# Side-chain replacements in a nanobody designed against coconut putative U-box domain-containing protein 13

Target, from Cocos nucifera: MLGAIPPLVGMLDSPDIDFQISALYALLILGIGNDLNKVAVVKAGAVHKMLSLIELGSSLLVSEAIIVNFLGLTALDSNKPIIGSSGAIPFLVGAFKNPSATARGGGSSQARHDALQALFNLSIAAANTPTSSMPTSSPAS

Starting nanobody (each chain numbered sequentially): QVQLVESGGGLVQVGGSLRLSCVVSGSDFSTSLVGWYRQAPGKRREMVADITGRGRTGYAGSVKGRFTISRDNAKKTSYLQMNNVKPEDTGVYYCRLGFRESYWGQGTQVTVSS

Predicted structure:
């Protein structure tokens, strides 16, 4: 069913954190080895919704699932400028640099490695696009 | 009216153990996210652990392997078992119920002495 992605992205609005986690991992699985699905996930608005969940002070489990989704989505070159200009970079930097410190995630060793790999994917696109000029400084002020 | 009451804080020696409790009243506890946070003097409040209604758990890297979060839905209570405590674990520990509409307890002090 090609139409499963928009409903799954809509489940990120669910008040139930368990549904959010399940939807995030379903979106990840659908994108594995499937560039059309990676495009569709971004077109359905997943990047904005994932960043909104981070801003709400969402669970550590949701943050880990969001980080791995950014890793999967940044494997596709056409997604890199969209994700790079979205505000995801400061979140990924925080997840890598401060594994114990922030409410925004970065708690596990795997999540740290996933965040670093996502940043590496984005840096390749940044060498080829102006999105590398976005501030990646600390979330302070 | 939703109320959260943390208890179990106190003085604990480095390497010791302490168990915190968060008792919730006035809410349907069973489907809500529970989070434990801490705030050290002069530092920002940070998330320590969380647990979903179905019991999925997440931990900050600084406490993983040492702390265990749990919940008992029948008692509307969450627990944070703190083992092998370190000086950097000193702070006020808060529980949080929910995330979009969320409620906080008043906190319980944990002090780790050498």
């Amino acid at each position: 069913m090609l139409g499963a992605i928009p409903p799954l992205v809509g489940m990120l609005d669910s008040p139930d954190i368990d549904f959010q986690i399940s939807a995030l991992y379903a979106l990840l699985i659908l994108g594995i080895g499937n560039d059309l699905n990676k495009v569709a996930v971004v077109k359905a608005g997943a990047v904005h919704k994932m960043l909104s969940l981070i801003e709400l002070g969402s669970s550590l489990l949701v943050s880990e699932a969001i980080i791995v989704n950014f890793l999967g989505l940044t494997a596709l070159d056409s997604n890199k400028p969209i994700i790079g200009s979205s505000g995801a970079i400061p979140f990924l930097v925080g997840a890598f640099k401060n594994p114990s410190a922030t409410a925004r995630g970065g708690g596990s060793s795997q999540a740290r490695h996933d965040a670093l790999q996502a940043l590496f994917n984005l840096s390749i696109a940044a060498a080829n696009t102006p999105t590398s000029s976005m501030p990646t400084s600390s979330p302070a002020s | 009216q939703v109320q959260l009451v943390e208890s179990g804080g106190g003085l604990v020696q480095v390497g010791g153990s302490l168990r915190l409790s968060c008792v919730v009243s006035g809410s349907d506890f069973s489907t809500s996210l529970v989070g434990w946070y801490r705030q050290a003097p002069g530092k920002r409040r940070e998330m320590v652990a969380d647990i979903t209604g179905r019991g999925r758990t997440g931990y900050a890297g600084s406490v993983k392997g040492r702390f265990t979060i749990s919940r008992d839905n029948a008692k509307k209570t969450s627990y944070l078992q703190m083992n092998n405590v370190k000086p950097e674990d000193t702070g006020v520990y808060y529980c949080r119920l929910g995330f979009r509409e969320s409620y906080w307890g008043q906190g319980t002090q944990v002090t780790v002495s050498s």

All structures and binding changes described here are computed predictions, not measurements.

## Candidate 1: Arg56Tyr

Predicted binding after Arg56Tyr is much weaker. In the starting design, CDR2 residue Arg56 forms a salt bridge with target Asp18, lies against Ile21 and hydrogen-bonds to Ser22. The variant cannot be placed reliably on the target, plausibly because tyrosine lacks arginine's charge and flexible reach.

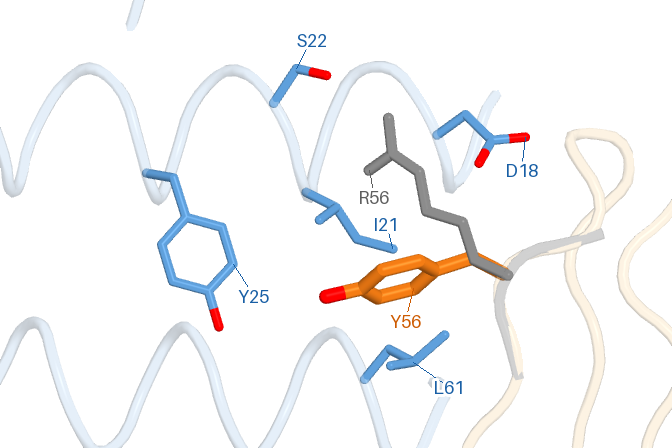
Arg56Tyr overlaid on the earlier pose near target Asp18, Ile21 and Ser22, with the old side chain gray, the new one orange and target residues blue. Only one of the repeated predictions is pictured each time, with dashes for its possible hydrogen bonds; the description keeps to bonds found in a majority of the models.

## Candidate 2: Asp50Ala

The Asp50Ala variant is predicted to be a severely impaired binder. Asp50, in CDR2, hydrogen-bonds to target Ser59 and the Leu60 backbone. Alanine's methyl group can accept no hydrogen bonds, which may explain why no dependable complex emerges.

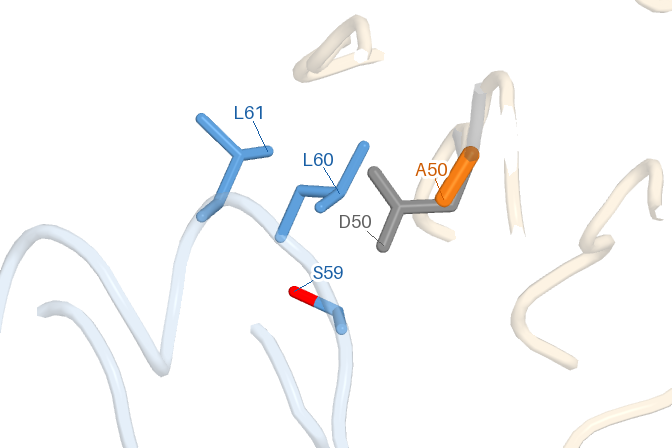
Asp50Ala overlaid on the earlier pose beside target Ser59, Leu60 and Leu61.

## Candidate 3: Glu101Lys

With Glu101Lys, interaction with the target is expected to be favoured. Neither residue at this CDR3 position touches the target consistently, but binder Phe99 gains contact with target Leu53 and Gly57, and framework Met47 with Ser58. The charge reversal may act indirectly, through loop placement or overall electrostatics. Lys101 enters the working design.

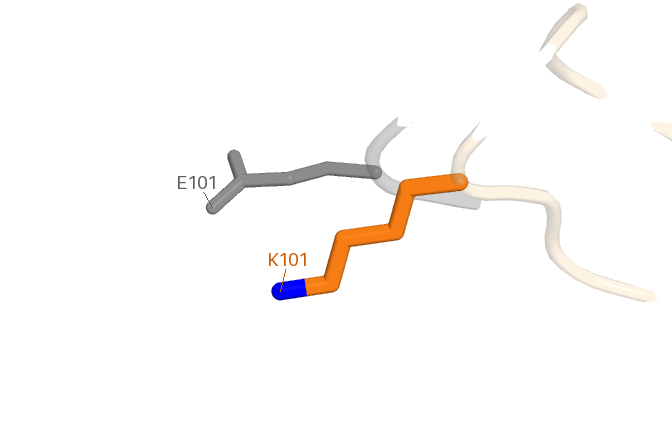
Glu101Lys, with no target residue close enough to be drawn.

## Candidate 4: Arg100Glu

Arg100Glu, placed in the working design, shifts predicted binding sharply downward. Arg100, in CDR3, rests against target Leu56, which glutamate only grazes. Binder Phe99 picks up Leu56 but loses Val62. A carboxylate may be poorly tolerated beside this hydrophobic surface.

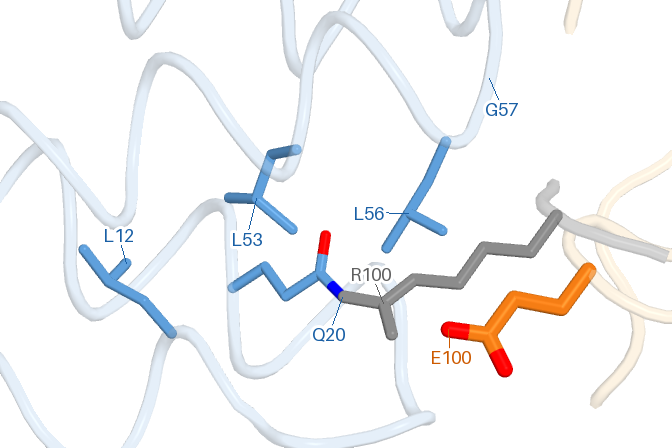
Arg100Glu near target Leu53, Leu56 and Gly57.

## Candidate 5: Arg54His

Modelled binding after Arg54His is about the same. Arg54, in CDR2, touches target Asp18 and Phe19 and hydrogen-bonds to Asp18 through its own backbone. Histidine gives up Phe19 but keeps the Asp18 interactions, which appear sufficient in this setting. Arg54 stays.

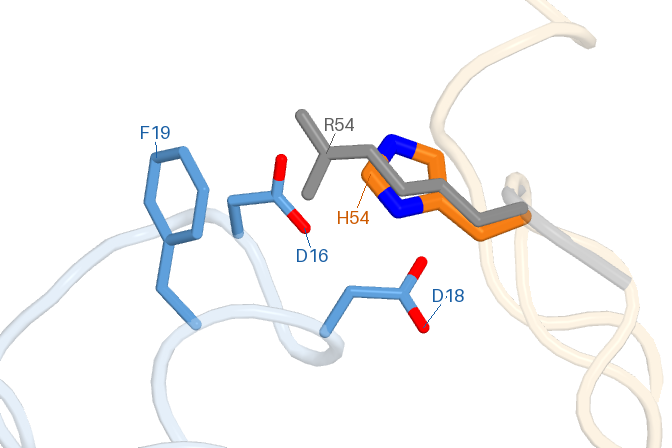
Arg54His beside target Asp16, Asp18 and Phe19.

## Candidate 6: Asp50Asn

The prediction for Asp50Asn is a greatly impaired binder. Asp50 sits against target Ser59, Leu60 and Leu61, hydrogen-bonding to Ser59 and the Leu60 backbone, whereas the variant has no well-defined binding mode. Asparagine is similar in size but neutral, so this result and the alanine one together suggest that the site needs a carboxylate.

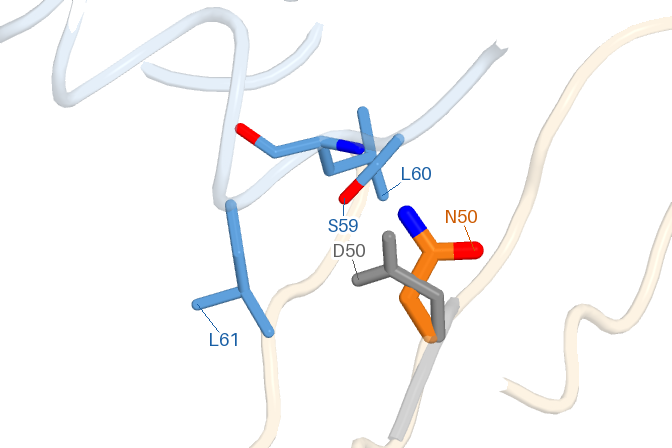
Asp50Asn overlaid on the earlier pose beside target Ser59, Leu60 and Leu61.

## Candidate 7: Arg54Ser

Under Arg54Ser, the predicted interaction is essentially unaffected. Serine loses arginine's packing against target Asp18 and Phe19, but retains the backbone hydrogen bond to Asp18 and adds one from its hydroxyl. The polar contact may offset the lost packing. The replacement is not adopted.

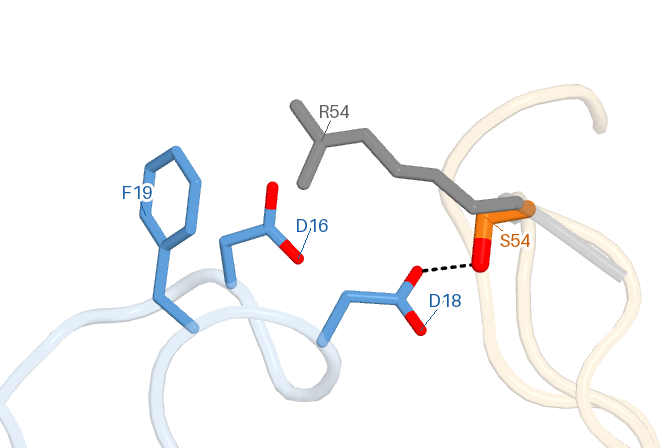
Arg54Ser beside target Asp16, Asp18 and Phe19.

## Candidate 8: Phe99Ile

Phe99Ile moves computed binding strongly in the unfavourable direction. The CDR3 residue Phe99 lies among target Ile17, Leu53, Val62 and the Gly57–Ser59 loop. With isoleucine, the position of the nanobody becomes uncertain. Hydrophobicity alone seems insufficient, perhaps because a branched side chain cannot cover the same area as a flat ring.

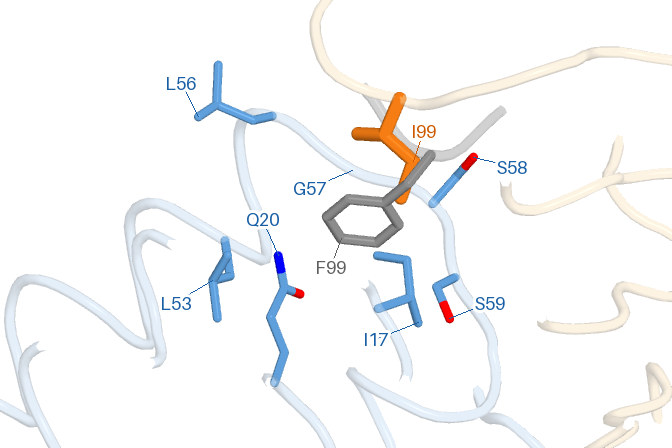
Phe99Ile among target Ile17, Leu53, Leu56 and Gly57–Ser59.

## Candidate 9: Asp50Glu

Binding after Asp50Glu is predicted to be stronger. Glutamate preserves aspartate's contacts with target Ser59, Leu60 and Leu61 and adds a hydrogen bond to the Leu61 backbone, although binder Met47 loses touch with Ser58 and Ser59. The extra methylene probably brings the carboxylate closer to the backbone NH groups at the start of this target helix. Glu50 joins Lys101 in the working design.

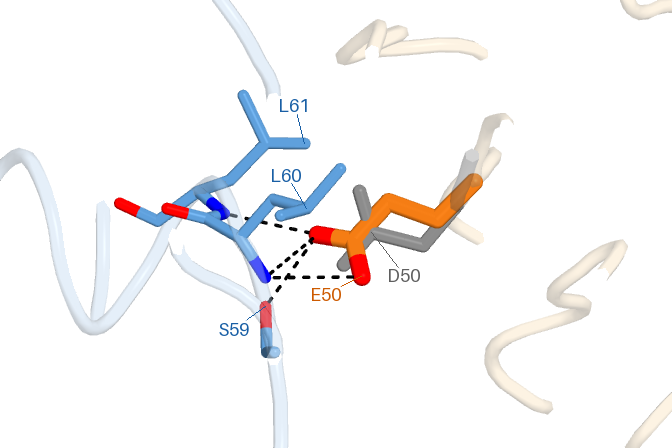
Asp50Glu beside target Ser59, Leu60 and Leu61.

## Candidate 10: Arg56Thr

The Arg56Thr variant is modelled as an impaired binder. Threonine touches target Leu61 but forfeits arginine's salt bridge and backbone hydrogen bond with Asp18, along with its contacts to Ile21 and Ser22. As with tyrosine, a neutral side chain seems unable to replace the long, charged one.

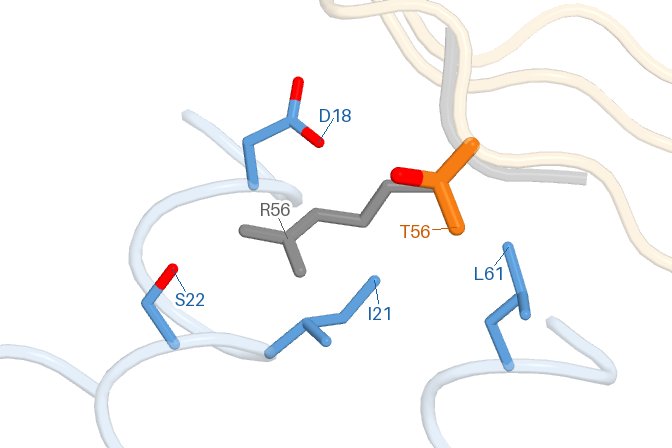
Arg56Thr near target Asp18, Ile21, Ser22 and Leu61.

## Candidate 11: Arg100Ala

With Arg100Ala, the predicted interaction is favoured. Alanine still rests on target Leu56, and binder Phe99 now reaches that residue too. Phe99 also gained this contact with Glu100, so it cannot be the whole explanation. A small, uncharged side chain may simply suit the leucine surface better than either charged one. Ala100 is carried forward with Glu50 and Lys101.

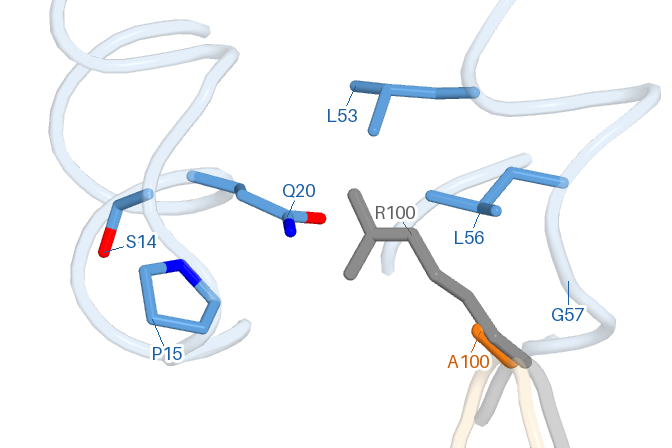
Arg100Ala near target Leu53, Leu56 and Gly57.

## Candidate 12: Gly58Leu

Introducing Gly58Leu into the working design greatly lowers expected binding. Gly58, in CDR2, only brushes target Leu60 and Leu61, and the leucine variant yields no reliable pose. There may be too little room for a bulky side chain, or the binder's backbone may depend on glycine here.

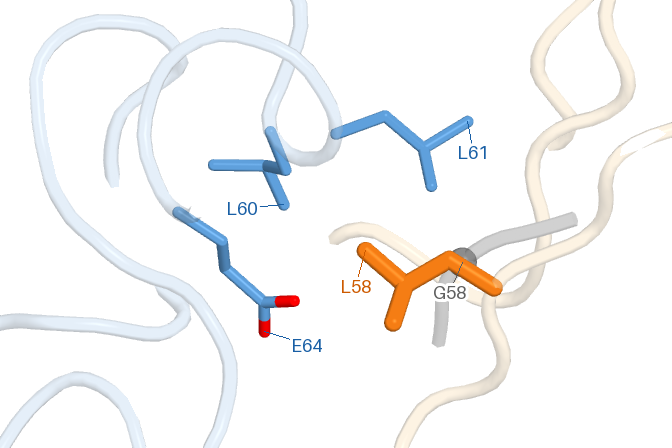
Gly58Leu near target Leu60, Leu61 and Glu64.

## Candidate 13: Tyr59Leu

Computed binding after Tyr59Leu is roughly unchanged. Tyr59, in CDR2, has marginal contact with target Leu60, and leucine is similarly peripheral, skimming Leu60 and Gly107. Binder Met47, Ala60 and Gly61 gain contacts around target Ala101 and Gly107. Meanwhile, binder Leu33 loses target Ser59, and Arg56 and Phe99 lose hydrogen bonds to the target backbone. These shifts may cancel, and Tyr59 is retained.

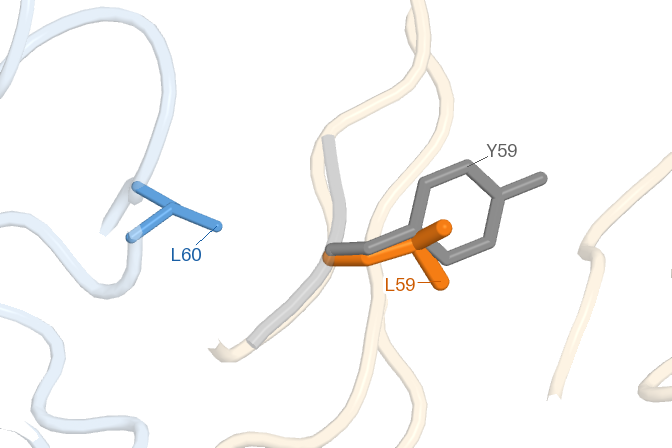
Tyr59Leu beside target Leu60.

## Candidate 14: Gly53Lys

Gly53Lys gives a binder predicted to be about equivalent. Gly53, in CDR2, scarcely meets target Asp18, while lysine forms a salt bridge with Asp16. Binder framework residues gain contacts with target Ser100 and Gly107, but Arg56 loses its hydrogen bond to the Asp18 backbone and Phe99 loses Val62. The new charge pair may be offset by these losses or by the cost of shedding water. Gly53 remains.

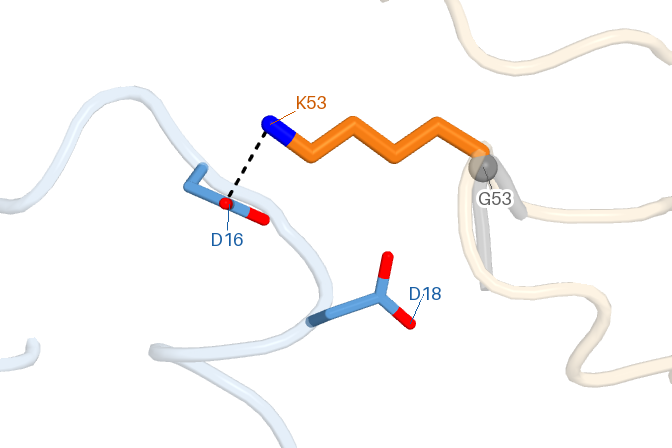
Gly53Lys near target Asp16 and Asp18.

## Candidate 15: Phe99Val

Under Phe99Val, interaction with the target is expected to be disfavoured. Valine keeps contact with target Ile17, Gly57 and Ser58 but loses Leu53, Leu56, Ser59, Val62 and the backbone hydrogen bond to Ser58. Binder Leu33 and Thr52 also lose Ile17, and Arg96 no longer bonds to the Ser58 backbone. Together with the isoleucine result, this suggests that the ring both fills the site and steadies surrounding contacts.

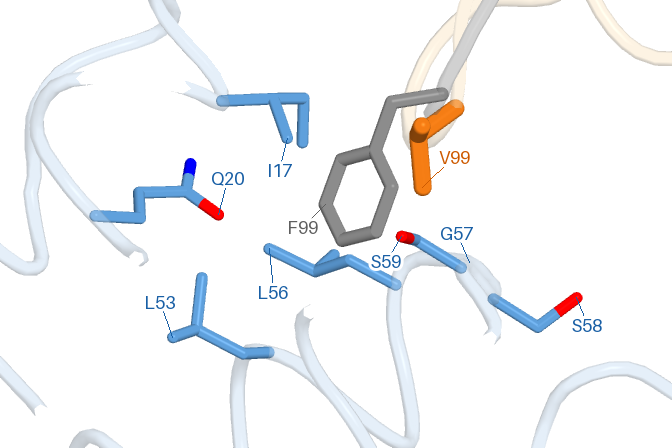
Phe99Val among target Ile17, Leu53, Leu56 and Gly57–Ser59.

## Candidate 16: Tyr59Phe

Tyr59Phe leaves predicted binding about where it was. Phenylalanine, like tyrosine, makes only glancing contact with target Leu60. The hydroxyl appears dispensable, consistent with the tolerance of leucine here. The working design is unchanged.

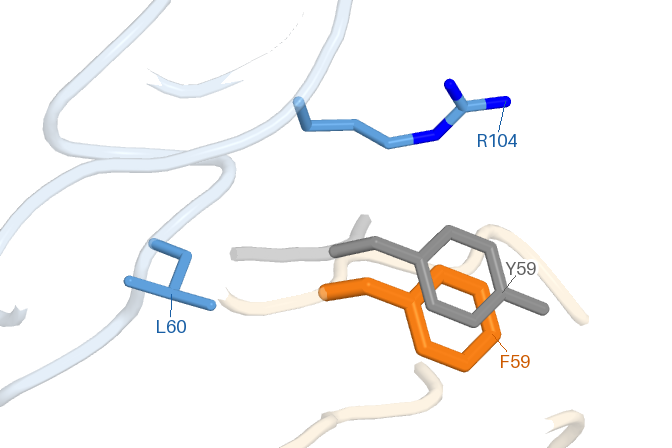
Tyr59Phe near target Leu60 and Arg104.

## Candidate 17: Arg54His

Predicted binding after Arg54His, now in a design carrying Glu50 and Ala100, is weaker. Histidine again loses target Phe19 and keeps the Asp18 interactions, this time adding a side-chain hydrogen bond to Asp18. In CDR1, binder Leu33 loses target Ser59. The contacts do not clearly explain the difference from candidate 5, and tolerance here may depend on the rest of the design. Arg54 is kept.

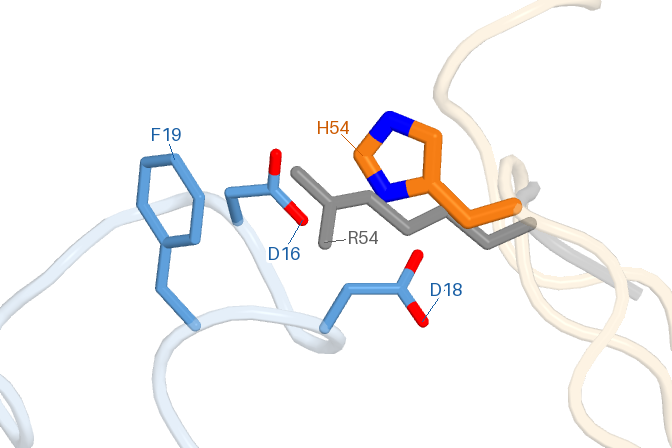
Arg54His beside target Asp16, Asp18 and Phe19.

## Final design

The best design overall is candidate 11, which carries Asp50Glu+Arg100Ala+Glu101Lys. It has a confidently modelled interface and is predicted to bind far better than the starting nanobody.

Final sequence: QVQLVESGGGLVQVGGSLRLSCVVSGSDFSTSLVGWYRQAPGKRREMVAEITGRGRTGYAGSVKGRFTISRDNAKKTSYLQMNNVKPEDTGVYYCRLGFAKSYWGQGTQVTVSS

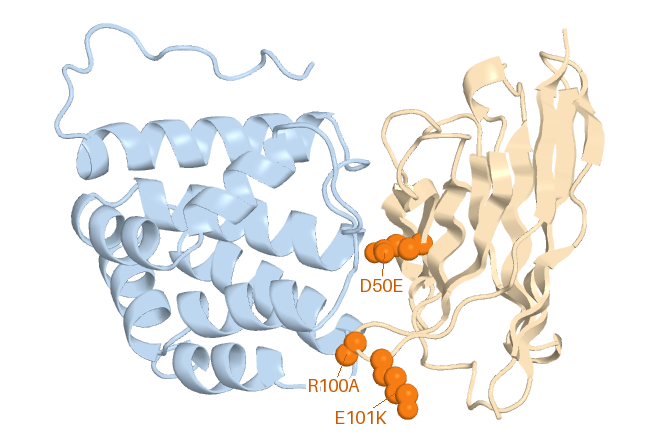
The whole final complex, with the target pale blue, the binder pale orange and the side chains of Glu50, Ala100 and Lys101 as orange spheres.

## What the predictions favour against this target

The modelled interface rests chiefly on binder positions 50, 56 and 99. Position 50 favours a carboxylate, preferably glutamate, facing target Ser59 and the Leu60–Leu61 backbone. Position 56 favours arginine, which pairs with target Asp18 and extends to Ile21 and Ser22. Position 99 favours phenylalanine, whose ring spans the largely hydrophobic patch around target Ile17, Leu53, Leu56 and Val62.

Around this core, the predictions prefer a small nonpolar residue at binder position 100, lysine over glutamate at 101, and glycine at 58. Position 59 accepts leucine or phenylalanine and position 53 accepts lysine, all without predicted gain. Arginine is the safer choice at 54, where tolerance varies with context.

The replacements to avoid, on these predictions, are neutral residues at 50 or 56, branched aliphatic residues at 99, glutamate at 100 and a bulky side chain at 58.